Interviewer: A lysine on a helix of our target, a bacterial DsrE family protein, faces a cluster of aspartates from the antibody Fv.

The target sequence is: MNTLIIINDPPYGTERLYNGLRLAHALLKREGDVTVFLMGDAVSGAKAGQKTPDGFYNVERMVKRVTTKGRVLLCGTCMDARGIIGEEVVKGAERSTMDALAEITEQADKVLVF

The starting design is: VH: QVQLVQSGAEVKKPGASVKVSCKASGYTFTKHIMNWVRQAPRQGLEWMGMISRNGRLIRYAQKFKDRVTMTRDTSTSTVYMELSSLRSEDTAVYYCARELLKPGVGIALDYWGQGTLVTVSS VL: DIVMTQTPLSLSVTPGQPASISCRSSESLLDMDGDNDLYWYLHKPGQPPQLLIYLASNRYSGVPDRFSGSGSGTDFTLKISRVEAEDVGVYYCMQLLDPPGTFGGGTKVEIK

Folding the sequences together gives this model.
């Protein structure tokens, strides 16, 4: 079973990015493939060098954990619109396109939007 | 009964390549991720990479990224690890290891192959 | 990379006595679900490594109850309540939560 998780919300501003990544992480412990596609403000969640206080979650670490056994894809035009370049992104997260998202959507068994 | 049976020991010269096979039986091959781990003489265990259930997602340790290729063949229930441009420090026992598929277990490696000794010498 | 530091490097134990092995990680292994993604393996002479403990504290099927794991965050312990001759080998802690996967340097347990 292939699951696509599309996330629009920014890191730390709401819990949707956090919960979308939590679901991805839980799904990676089970059968099936997981792709997380970050678009809009969510692309900022993939920036490297995020520091959070002890006892608070860290979106960079959550993204990196998904890349172990899943894919994290970033909307390229969304990155450009926010001045985010590839060198600033967590290793393992990949720049992608709406054409790639369309193809992944067609092949997914489940599509979830956060 | 789960079994992972690896190909036999190999002796190679520096600069050559080696391809180690790992044939799985006793479980549904396509439901499990496979990992590769090695141990050089008098050293600890070193993770090399993994290949997903369908072979479409592959992760390599950075140290090996440019020299290692992992593949799987569903028709023979076999995974392969090929290491190229061999050096003397690549002398090691190479293991395939299956990830346990069970809710609440995380990413444990529950069954390991018997190991394949690869010796790289002039 | 997450560095896994094990102490001691070796342990010589009188049969029937307890043993304790420490593993420290350079970063927290606590995940979003409150699980500590830390695993213990035993590598006996002439055998492949075998899984002992998953998620820091859970015994794998068939592992004797004299083995127990504990710890949280960056500091983990494997205990053997009464060491037996069959427990000889090298013990490794391991994580694969944050790639690349990394093992501790190993702790050799011997009977004296």
């Amino acid at each position: 079973m292939n699951t696509l998780i599309i996330i629009n919300d920014p890191p730390y501003g709401t819990e949707r990015l956090y919960n979308g990544l939590r679901l991805a992480h839980a799904l990676l412990k089970r059968e099936g493939d997981v792709t997380v596609f970050l678009m809009g403000d969510a692309v900022s969640g993939a920036k490297a060098g995020q520091k959070t206080p002890d006892g608070f979650y860290n979106v960079e670490r959550m993204v990196k954990r998904v890349t172990t056994k899943g894919r994290v894809l970033l909307c390229g035009t969304c990155m450009d619109a926010r001045g985010i370049i590839g060198e600033e992104v967590v290793k393992g997260a990949e720049r992608s396109t709406m054409d790639a998202l369309a193809e992944i959507t067609e092949q997914a068994d489940k599509v979830l939007v956060f | 009964q789960v079994q992972l049976v690896q190909s036999g020991a190999e002796v190679k010269k520096p600069g050559a390549s080696v391809k180690v096979s790992c044939k799985a039986s006793g479980y549904t091959f396509t439901k499990h991720i496979m990992n590769w781990v090695r141990q050089a003489p008098r050293q600890g265990l070193e993770w090399m990479g993994m290949i997903s259930r369908n072979g479409r997602l592959i992760r390599y340790a950075q140290k090996f990224k440019d020299r290692v290729t992992m593949t799987r063949d569903t028709s023979t229930s076999t995974v392969y690890m090929e290491l190229s441009s061999l050096r003397s420090e690549d002398t090691a026992v190479y293991y395939c290891a299956r990830e346990l598929l069970k809710p609440g277990v995380g990413i444990a490696l529950d069954y390991w192959g018997q190991g394949t000794l690869v010796t790289v010498s002039s | 990379d997450i560095v896994m530091t094990q102490t001691p490097l070796s342990l010589s134990v009188t049969p029937g006595q307890p043993a304790s092995i420490s593993c420290r990680s350079s970063e927290s292994l606590l995940d979003m679900d409150g699980d500590n993604d830390l695993y213990w393996y035993l590598h006996k002479p002439g055998q492949p490594p075998q899984l002992l403990i998953y998620l820091a504290s859970n015994r794998y099927s068939g592992v004797p109850d004299r083995f127990s794991g504990s710890g949280s965050g960056t500091d983990f312990t494997l205990k053997i309540s009464r060491v037996e001759a069959e427990d000889v080998g090298v013990y490794y802690c391991m994580q694969l939560l944050d790639p690349p996967g990394t093992f501790g340097g190993g702790t050799k347990v011997e009977i004296k």

What surrounds that lysine?

Designer: It is K29, numbering sequentially along each chain. The light chain covers it along with target R61 and R65, while the heavy chain meets target E31 and K69. All structures and shifts in binding here come from computation, and none is confirmed by experiment.

Interviewer: How does the first trial fare, with heavy-chain L101Y and K102E plus light-chain P99V?

Designer: It is predicted to be neutral, so the start remains the running best. In CDR-H3, tyrosine keeps target E31 but leaves R30, and position 102 only grazes K29 with either charge. In CDR-L3, valine retains target T68 but loses K64.

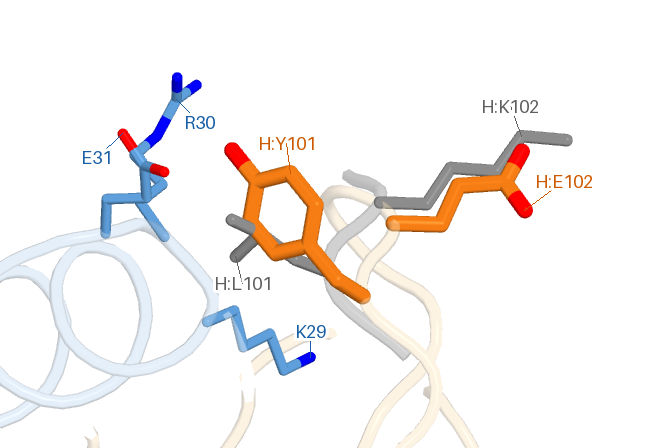
Heavy-chain L101Y and K102E near target K29, R30 and E31, with old side chains gray, new ones orange and target residues blue. Dashes in these pictures mark polar contacts in a single prediction; only those that persist from model to model count as bonds in the text.

Interviewer: What about light-chain D98E?

Designer: That replacement is predicted to be strongly beneficial and becomes the running best. Both acids form salt bridges from CDR-L3 to target R61 and R65, but glutamate also rests against K64 and R65. Its extra methylene probably lets it pair charges while touching their hydrocarbon stems.

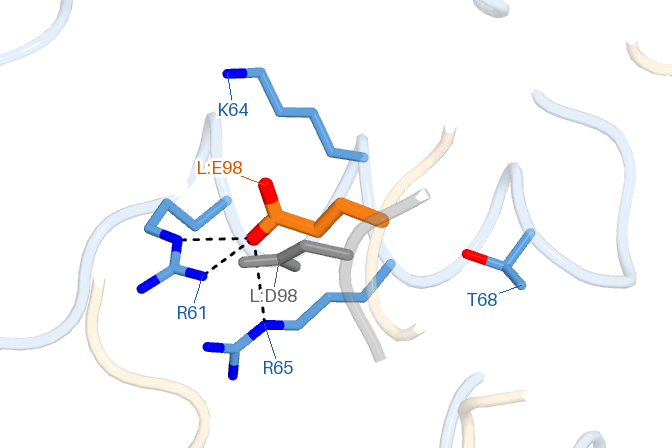
Light-chain D98E with target R61, K64, R65 and T68.

Interviewer: And light-chain L30V?

Designer: It is predicted to be strongly deleterious, so leucine stays. This CDR-L1 leucine hardly reaches target R65, whereas valine's backbone hydrogen-bonds to it. Elsewhere, heavy-chain V105 loses target H25 and R65, but the local contacts don't explain the penalty.

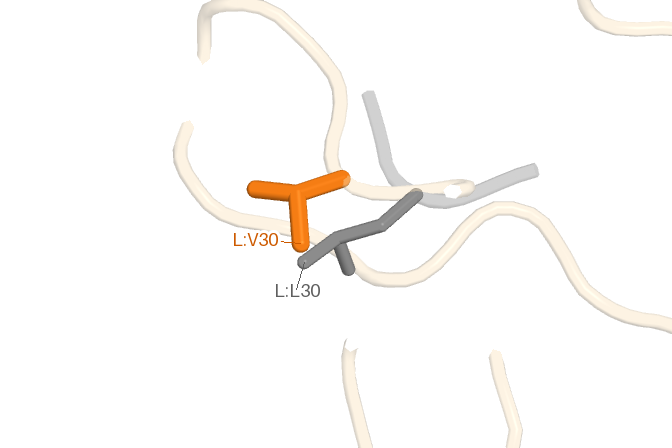
Light-chain L30V, with no target residue near enough to draw.

Interviewer: What happens with light-chain D31W, M32Q and E98A?

Designer: Together they are predicted to be strongly deleterious and are dropped. Tryptophan gains packing but forfeits the salt bridge to target K29. Glutamine loses methionine's close fit against target Y18, R22 and M62, and alanine cannot pair with R61 or R65. Lost charge pairing is a plausible cause, though no replacement is isolated.

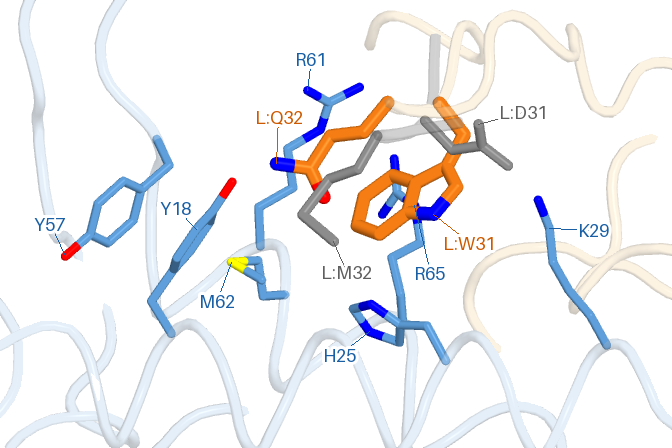
Light-chain D31W and M32Q amid target residues including Y18, H25, K29 and M62.

Interviewer: How does light-chain D33V do?

Designer: Predicted to be beneficial, it joins D98E in the running best. This CDR-L1 position trades a salt bridge with target K29 for packing against A26 and K29. With other aspartates nearby to balance the lysine, a small hydrophobic group may be more useful.

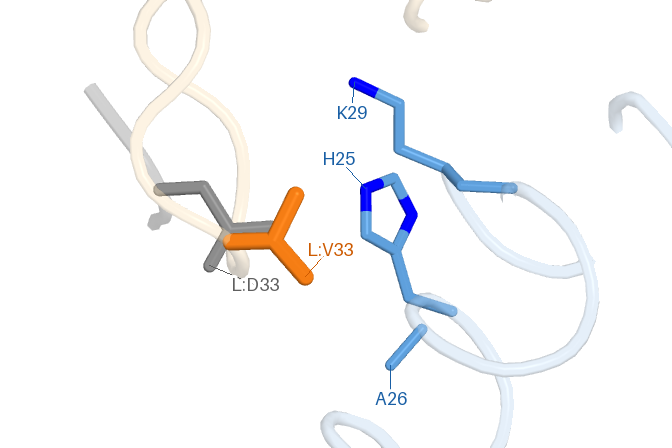
Light-chain D33V beside target H25, A26 and K29.

Interviewer: And heavy-chain I107G?

Designer: This one is predicted to be deleterious and is left out. Isoleucine in CDR-H3 lies against target T68 and K69, while glycine merely brushes K69. Removing the side chain probably leaves a gap and loosens the loop.

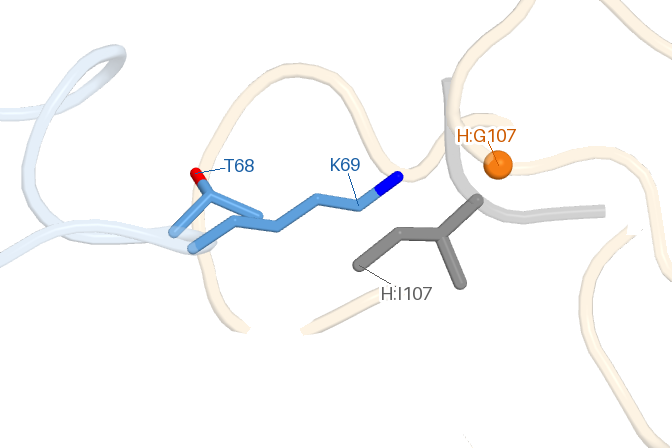
Heavy-chain I107G beside target T68 and K69.

Interviewer: What of heavy-chain I33W and G106M with light-chain L30V?

Designer: The running best stands, as the combination is predicted to be neutral. Tryptophan in CDR-H1 contacts target K69, as isoleucine does. In CDR-H3, where glycine skims target K29, methionine packs against L28, K29 and K69. Valine again makes a backbone hydrogen bond to target R65. Given its earlier penalty, opposing effects may cancel.

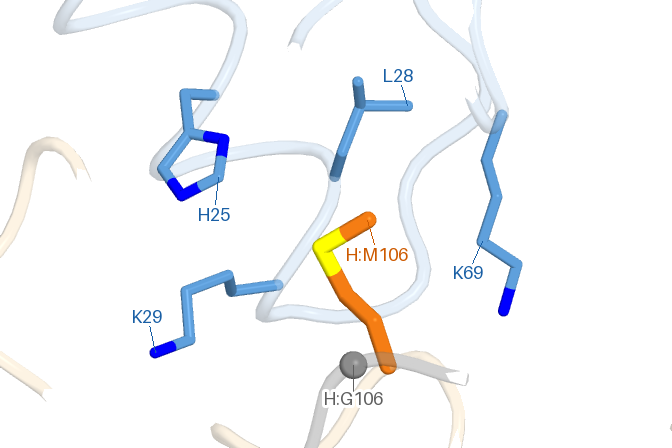
Heavy-chain G106M with target H25, L28, K29 and K69.

Interviewer: What does light-chain P99V do alone?

Designer: It is predicted to be neutral and isn't kept. Proline and valine both sit against target T68, apparently offering similar nonpolar surfaces.

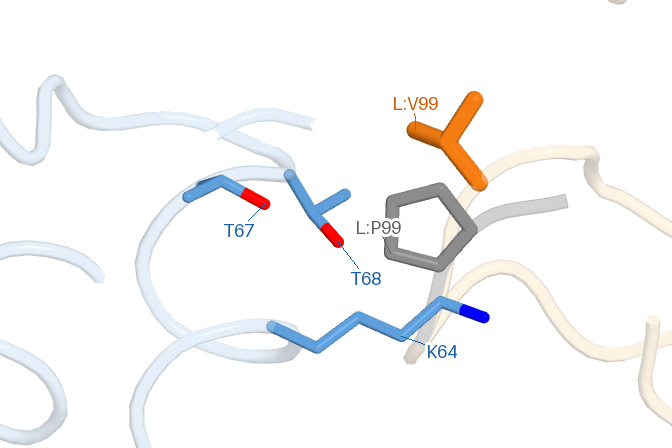
Light-chain P99V near target K64, T67 and T68.

Interviewer: And heavy-chain G106M alone?

Designer: That too is predicted to be neutral, leaving the running best unchanged. Unlike glycine, methionine settles against target H25, K29, T68 and K69, and its backbone hydrogen-bonds to K69. Added contact need not improve predicted binding.

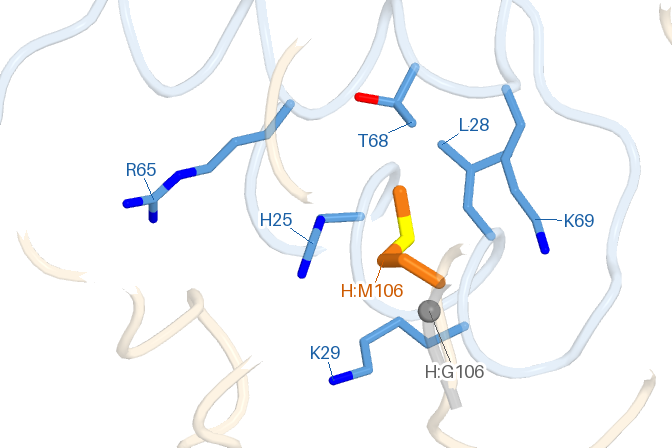
Heavy-chain G106M among target residues including H25, K29, T68 and K69.

Interviewer: How about light-chain L30V, D31Y and L97Y?

Designer: The set is predicted to be strongly deleterious and is discarded. Tyrosine 31 gives up the salt bridge to target K29, tyrosine 97 loses leucine's packing against R65, and valine's backbone bonds to R61. The antibody also shifts on the target, making blame hard to assign.

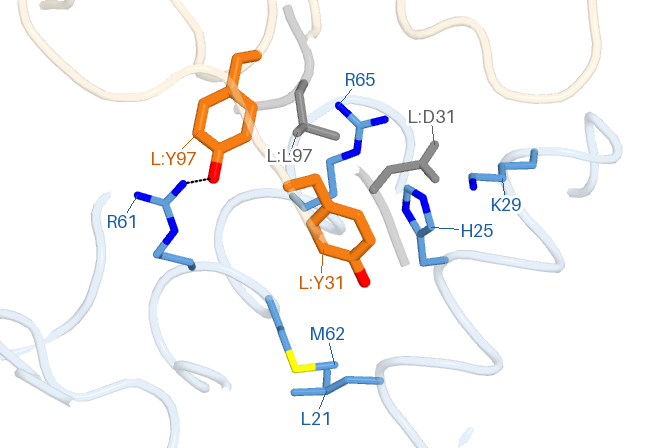
Light-chain D31Y and L97Y with target residues including H25, K29, M62 and R65.

Interviewer: What comes of light-chain P99T?

Designer: Threonine is predicted to be neutral and isn't adopted. It preserves proline's contact with target T68 and adds a backbone hydrogen bond to K64. The position seems tolerant of compact side chains.

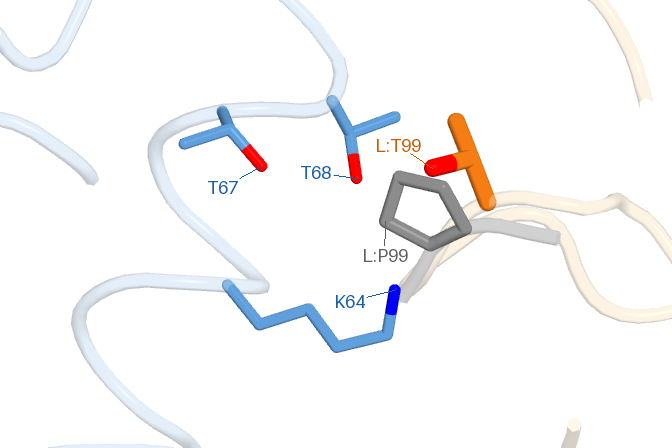
Light-chain P99T near target K64, T67 and T68.

Interviewer: And heavy-chain R59S?

Designer: Arginine stays, because serine is predicted to be deleterious. From CDR-H2, arginine hydrogen-bonds to the backbone of target T67 and G70 and leans on T67. Serine makes no lasting contact, presumably being too short.

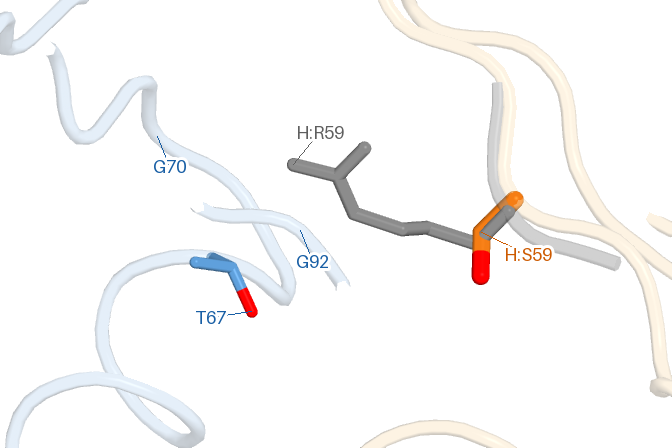
Heavy-chain R59S with target T67, G70 and G92.

Interviewer: How does light-chain E27D compare?

Designer: It is predicted to be neutral, so glutamate remains. The shorter CDR-L1 acid still touches target R61 but loses the salt bridge, suggesting that this pairing is dispensable.

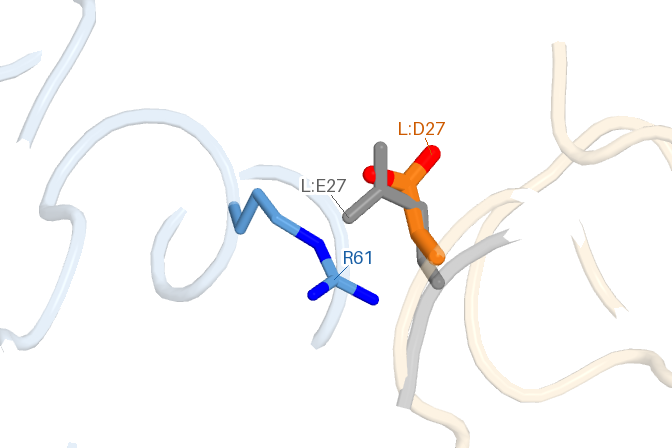
Light-chain E27D beside target R61.

Interviewer: What about heavy-chain R53K and R59Q with light-chain E27Q?

Designer: This trial is predicted to be deleterious and is set aside. In CDR-H2, lysine pairs with target D33 instead of E31, while glutamine 59 bonds to T67 but loses G70. Light-chain Q27 lacks the salt bridge to target R61. The earlier single replacements make position 59 a suspect, without proving it.

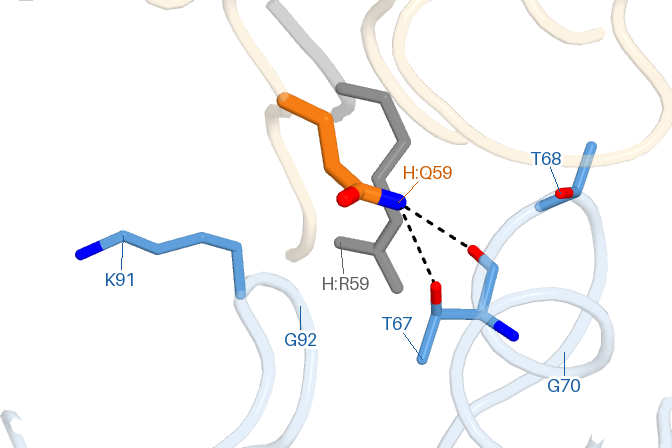
Heavy-chain R59Q near target residues including T67, T68 and G70.

Interviewer: And heavy-chain I33W and G106M with light-chain P99V?

Designer: They are predicted to be beneficial together and enter the running best. Tryptophan keeps isoleucine's contact with target K69, and methionine adds packing against L28, K29 and K69. Valine retains target T68 and gains a backbone hydrogen bond to K64. The larger residues may jointly enclose K69, but I33W is never tried alone, so credit belongs to the set.

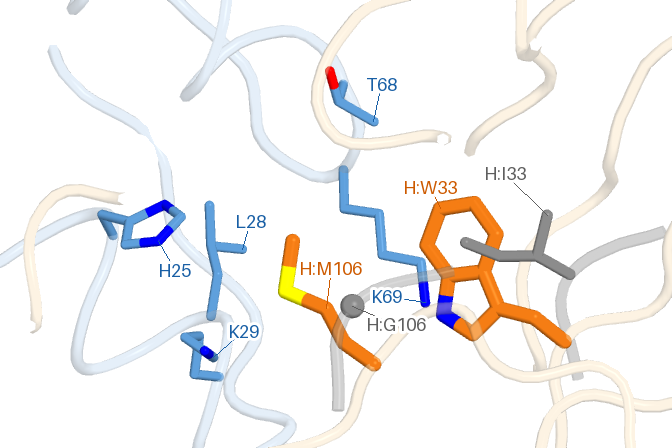
Heavy-chain I33W and G106M with target H25, L28, K29, T68 and K69.

Interviewer: Which design is best overall?

Designer: The one carrying heavy-chain I33W and G106M with light-chain D33V, D98E and P99V. Relative to the start, these are predicted to be strongly beneficial, and the interface is modelled with confidence.

Its sequence is: VH: QVQLVQSGAEVKKPGASVKVSCKASGYTFTKHWMNWVRQAPRQGLEWMGMISRNGRLIRYAQKFKDRVTMTRDTSTSTVYMELSSLRSEDTAVYYCARELLKPGVMIALDYWGQGTLVTVSS VL: DIVMTQTPLSLSVTPGQPASISCRSSESLLDMVGDNDLYWYLHKPGQPPQLLIYLASNRYSGVPDRFSGSGSGTDFTLKISRVEAEDVGVYYCMQLLEVPGTFGGGTKVEIK

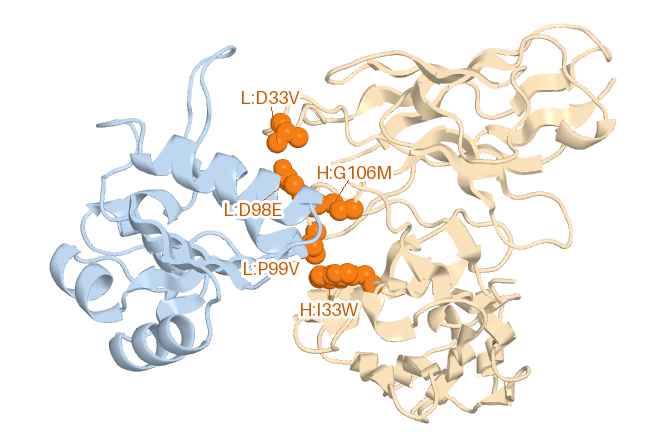
The final complex, with the target pale blue, the binder pale orange and side chains differing from the start as orange spheres.

Interviewer: What does this target want from a binder?

Designer: The predictions favor well-placed acids combined with hydrophobic packing. On the light chain, that means glutamate at 98 for target R61 and R65, valine at 33 for target A26 and K29, and probably aspartate at 31 for K29's charge. Light-chain 27 accepts either acid, and 99 tolerates several compact residues.

On the heavy chain, they favor arginine at 59 reaching the target backbone and isoleucine at 107 against target T68 and K69. Tryptophan at 33 and methionine at 106 are favored in combination with light-chain V99. The predictions argue against trimming heavy-chain 59 or 107, against light-chain L30V and, less certainly, against aromatics at light-chain 31.